A minibinder against a bacterial cyclic nucleotide-binding domain-containing protein

The binder covered a surface made of a helix, several strands and neighbouring loops on its target, a bacterial cyclic nucleotide-binding domain-containing protein. It was 70 residues long and met this surface mainly through its second and third helices. All structures and effects on binding here came from computation, not experiment.

Target sequence: MRGAPVKALQRVPLFADLTKREVQQIARLFKERRFSSGETVIKEGSGGAAFFVIESGEATVFIRGKKHTTLKPDDYFGEIALIDEGTRMATITATSALVCYGLTFWDFRPLVEANGVIGWKLLQRMAKMLRDTRKE

Starting binder sequence: QKLVSEKSLKKLAKLLKENLNKSDSEAQNIVSMIKENKFSNKQAYSKMKEYFKVQGADEKSDKELKKILQ

Predicted binding deteriorated sharply after the first mutant's swaps, E to D at position 36 and E to K at position 50. Binder E36 had formed a salt bridge with target R109, while E50 had paired with target R88 and hydrogen-bonded to the loop around G48. The mutant could not be placed reliably. Lysine near R88 may have been repelled, but neither swap was tested alone.

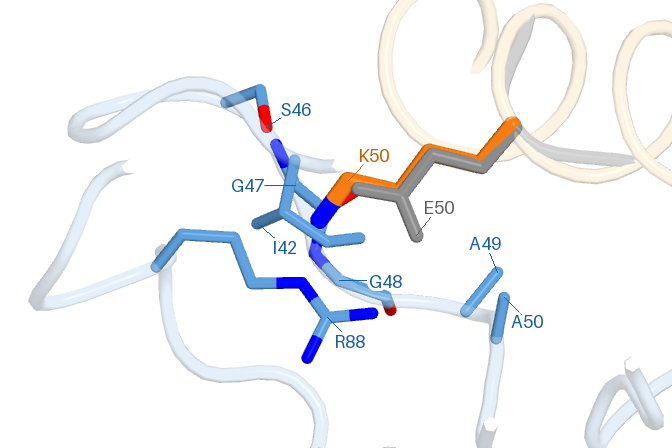
E to K at position 50, overlaid on the earlier pose, with the old side chain gray, the new one orange and target residues, including S46 and R88, blue. Each close-up shows one of several predicted models, with close polar atoms joined by dashes; the description keeps to bonds found in a majority of the models.

With Y to I at position 51, computed binding came out far weaker than for the starting design. The tyrosine, in helix 3, had lain against target T104, W106 and D107 and hydrogen-bonded to D107. No dependable pose emerged, suggesting that a branched aliphatic side chain could not replace the flat ring.

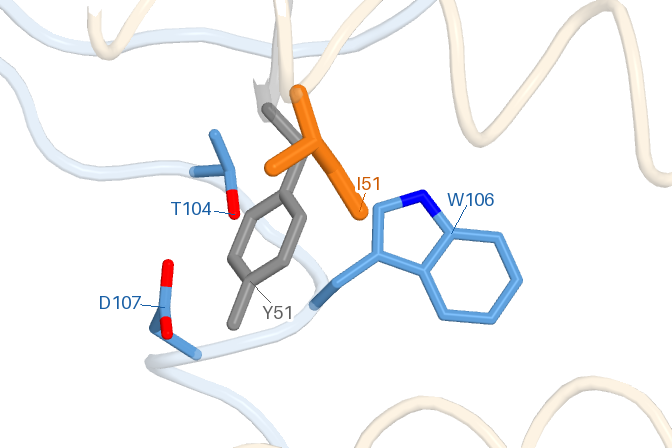
Y to I at position 51, beside target T104, W106 and D107.

The predicted effect of E to V at position 36 with M to E at position 48 was weaker binding. The pair removed the charge facing target R109 and put a carboxylate where methionine had touched target W106. Either could have hurt, and the mutant's placement was uncertain.

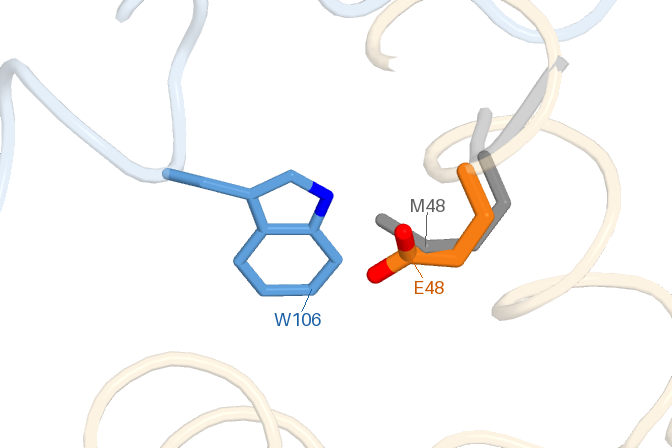
M to E at position 48, beside target W106.

Modelled with the target, the mutant with K to I at position 53 seemed a far stronger binder and became the best design so far. Isoleucine kept the backbone hydrogen bond to target R33 and the contact with F35, but gave up lysine's bonds to the T40 and V41 backbone. A nonpolar side chain may have suited F35 better, though the contacts did not explain so large a gain.

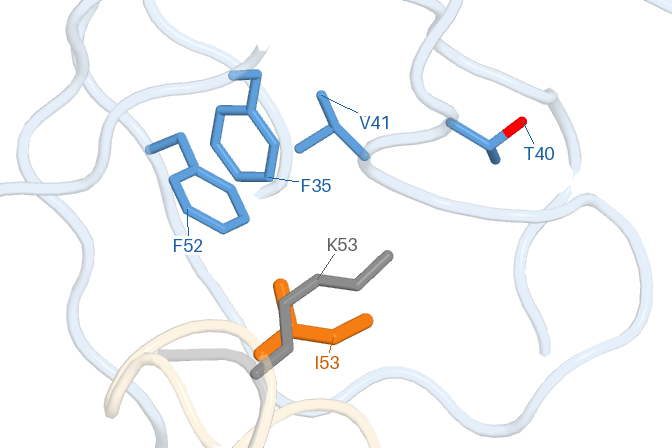
K to I at position 53, among target F35, T40, V41 and F52.

Predicted binding remained comparable after Y to H at position 51, and the swap was not kept. Histidine still rested on target T104 and W106 and added a hydrogen bond to T104. Set beside the isoleucine result at this position, this suggested that an aromatic ring was what mattered.

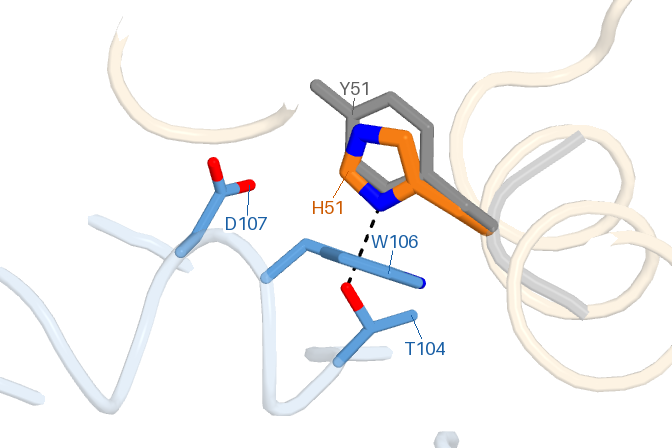
Y to H at position 51, near target T104, W106 and D107.

With M to F at position 48 and E to D at position 50, modelled binding came out far weaker than for the best design so far. Phenylalanine still met target W106 and aspartate still paired with target R88, but binder I53 lost contact with target F35. The bulkier ring or the shorter acid may have shifted helix 3.

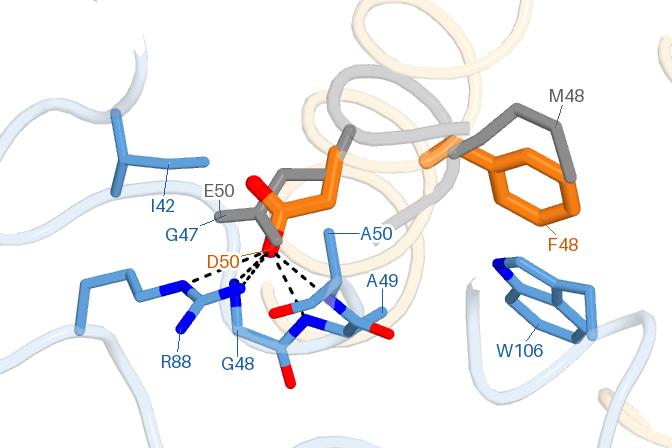
M to F at position 48 and E to D at position 50, with target G48, R88 and W106.

The expected effect of N to S at position 37 with V to F at position 54 was that binding weakened. Serine preserved a hydrogen bond to target R109. On the target's strands, phenylalanine traded K31 for R33 and L103, while binder I53 and S46 lost their hydrogen bonds to target R33 and G47. Crowding by the ring was a plausible cause, though it was not isolated.

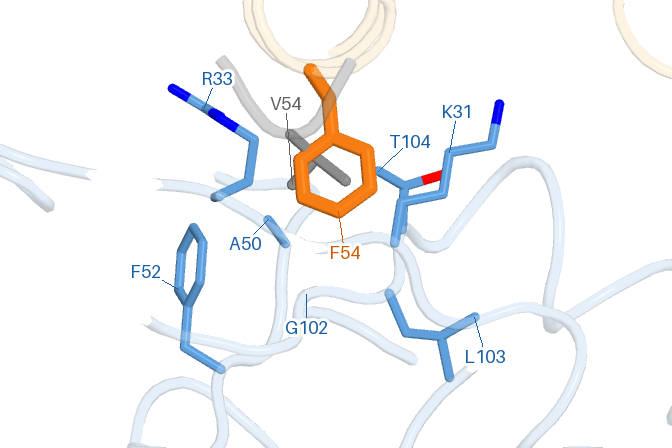
V to F at position 54, against target K31, R33, F52 and T104.

In the model, the mutant with N to R at position 19 and I to T at position 34 seemed a weaker binder. Position 19, in helix 1, made no lasting target contact either way. Threonine replaced nonpolar packing against target W106 with a hydrogen bond, and binder F39 lost touch with that ring, so poorer cover of W106 may have been responsible.

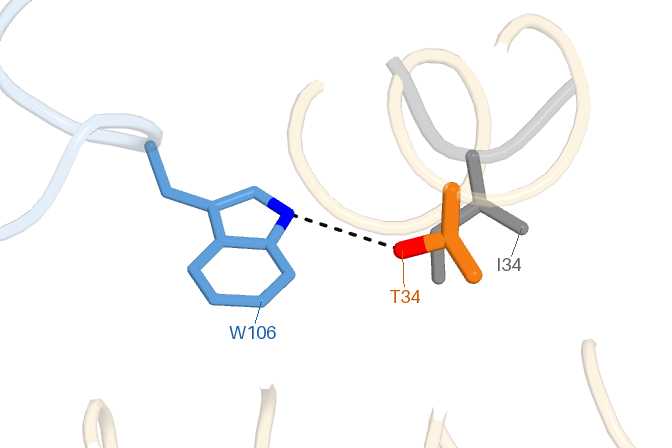
I to T at position 34, next to target W106.

Predicted binding improved after K to M at position 47, and the swap was carried forward. Lysine, in helix 3, had hydrogen-bonded to the backbone of target G48 and touched A49 and W106. Methionine lost that bond but added packing against target E85 and F105. A long, uncharged side chain apparently suited this partly aromatic site.

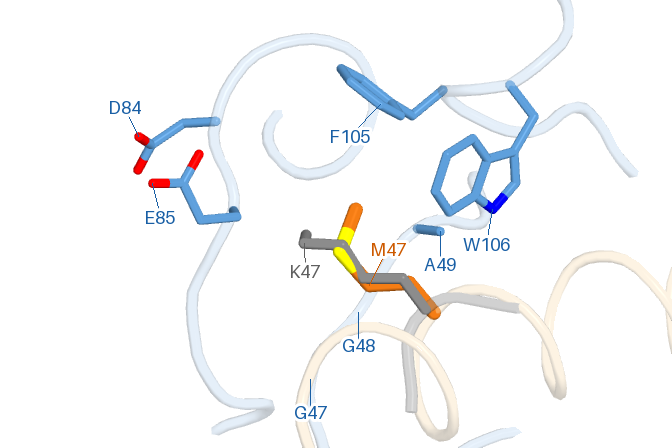
K to M at position 47, among target G48, A49, E85, F105 and W106.

With E to K at position 26 and K to R at position 38, computed binding came out stronger, and both swaps joined the best design so far. Binder E26, in helix 2, had had no steady partner on the target, whereas K26 formed a salt bridge with target D107 and a hydrogen bond to the W106 backbone. Loop position 38 stayed unengaged, making K26 the likelier contributor, although the two were never separated.

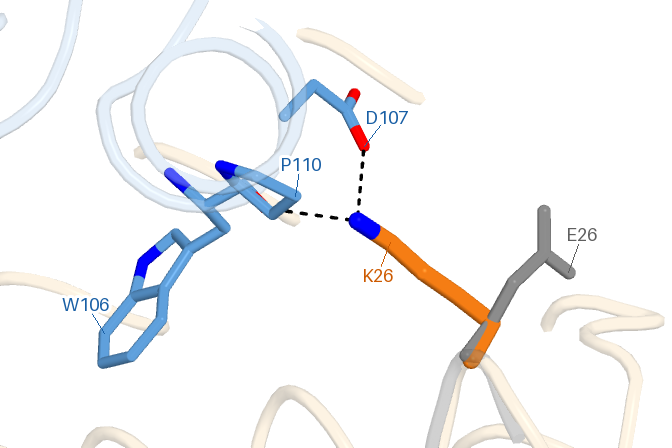
E to K at position 26, near target W106, D107 and P110.

The predicted effect of M to N at position 47 was much weaker binding. Asparagine kept the contacts with target W106 but no longer reached A49, E85 or F105. It was probably too short and polar to fill the space.

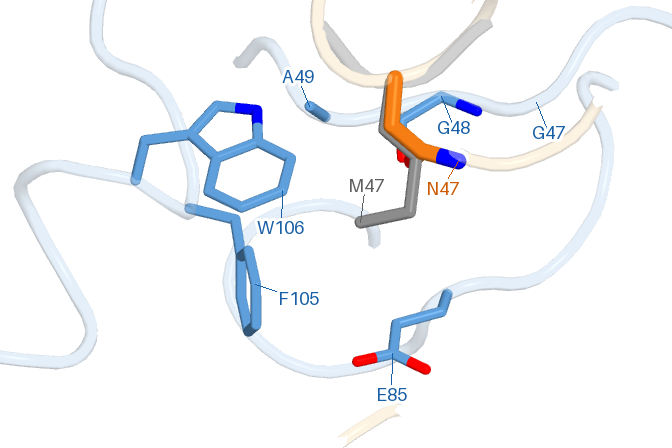
M to N at position 47, with target A49, E85, F105 and W106.

The mutant with F to W at position 39, modelled in the complex, appeared to bind more weakly. From the loop between helices 2 and 3, either ring touched target E85, F105 and W106. Binder M33, however, lost target F105 and P110, hinting that the larger ring displaced its neighbour.

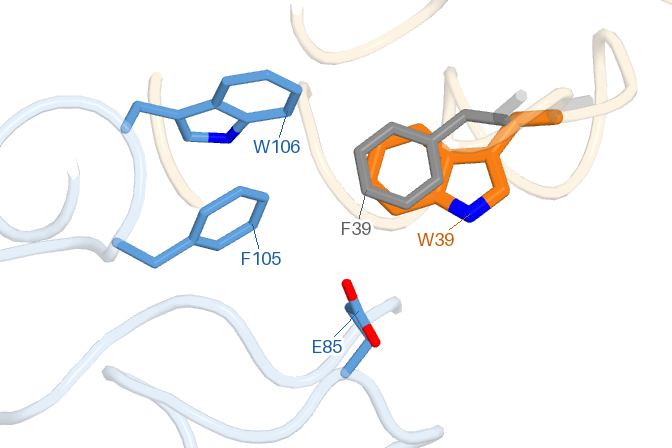
F to W at position 39, facing target E85, F105 and W106.

Computed binding deteriorated after M to L at position 48 and I to K at position 53. Leucine still touched target W106, and lysine regained its hydrogen bonds to the backbone of target T40 and V41. This agreed with the earlier preference for isoleucine at 53, though leucine's share was unknown.

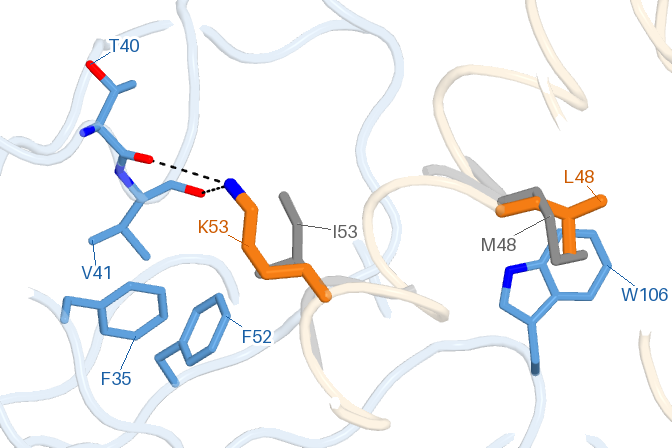
M to L at position 48 and I to K at position 53, with target F35, T40, V41 and W106.

With M to K at position 47, predicted binding came out weaker than for the best design so far. This reversal restored the bond to the target G48 backbone but lost contact with F105. Again, nonpolar packing here seemed worth more than a hydrogen bond.

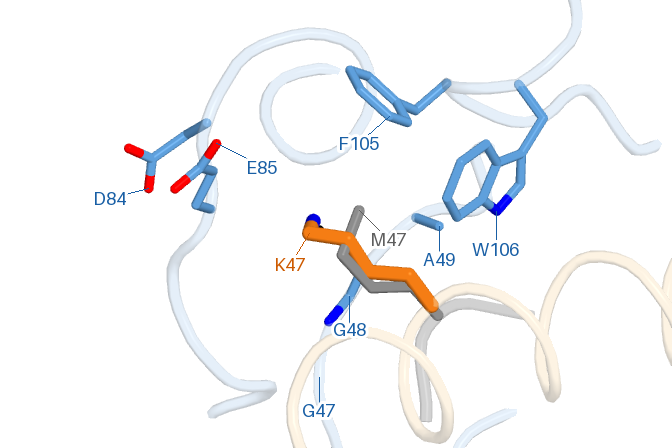
M to K at position 47, near target G48, E85, F105 and W106.

E to A at position 50 was expected to leave binding neither stronger nor weaker, and glutamate was retained. Alanine stayed against the target loop but lost the salt bridge to R88 and the backbone hydrogen bonds. Those bonds may have barely repaid the cost of taking a charge out of water, or a bond gained between binder Y51 and target D107 may have compensated.

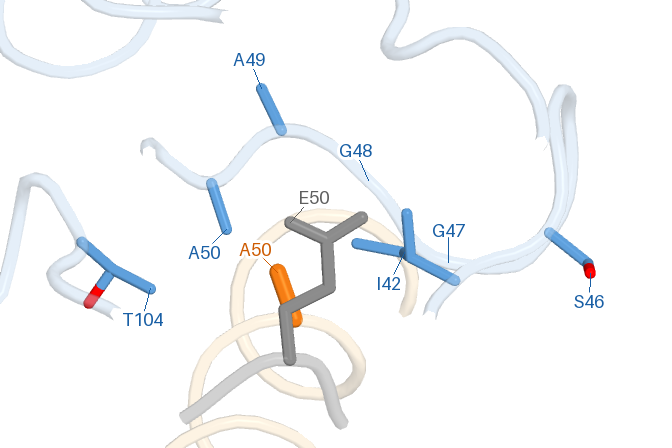
E to A at position 50, beside target S46, G47, G48 and A49.

As modelled, the mutant with N to S at position 29 seemed no different as a binder and was not kept. Both side chains only grazed target P110 from helix 2, so there was probably little to gain or lose.

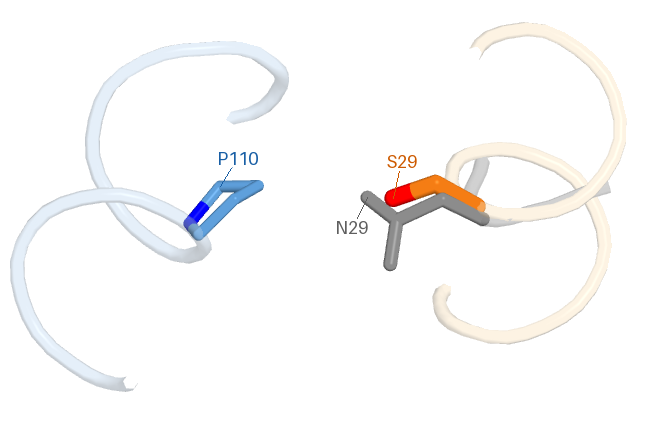
N to S at position 29, near target P110.

The best design overall carried K to I at position 53, K to M at position 47, E to K at position 26 and K to R at position 38. It was predicted to bind far more strongly than the start, with a confidently modelled interface.

Final binder sequence: QKLVSEKSLKKLAKLLKENLNKSDSKAQNIVSMIKENRFSNKQAYSMMKEYFIVQGADEKSDKELKKILQ

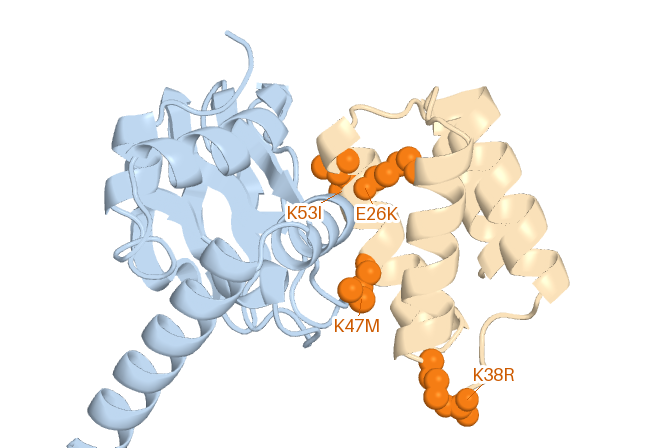
The final complex, with the target pale blue, the binder pale orange and side chains that differ from the start as orange spheres.

The predictions favored a binder that surrounded target W106 with nonpolar and aromatic side chains, here I30, M33, I34, F39, M47, M48 and Y51. They preferred methionine to lysine or asparagine at binder position 47, a ring at 51, phenylalanine to tryptophan at 39, and isoleucine to lysine at 53, against target F35. Binder K26 and E36 supplied opposite charges for target D107 and R109, while the salt bridge at binder position 50 was dispensable. Paired swaps suggested, less firmly, avoiding a large ring at 54, polar residues at 34 and 48, and lysine or aspartate at 50.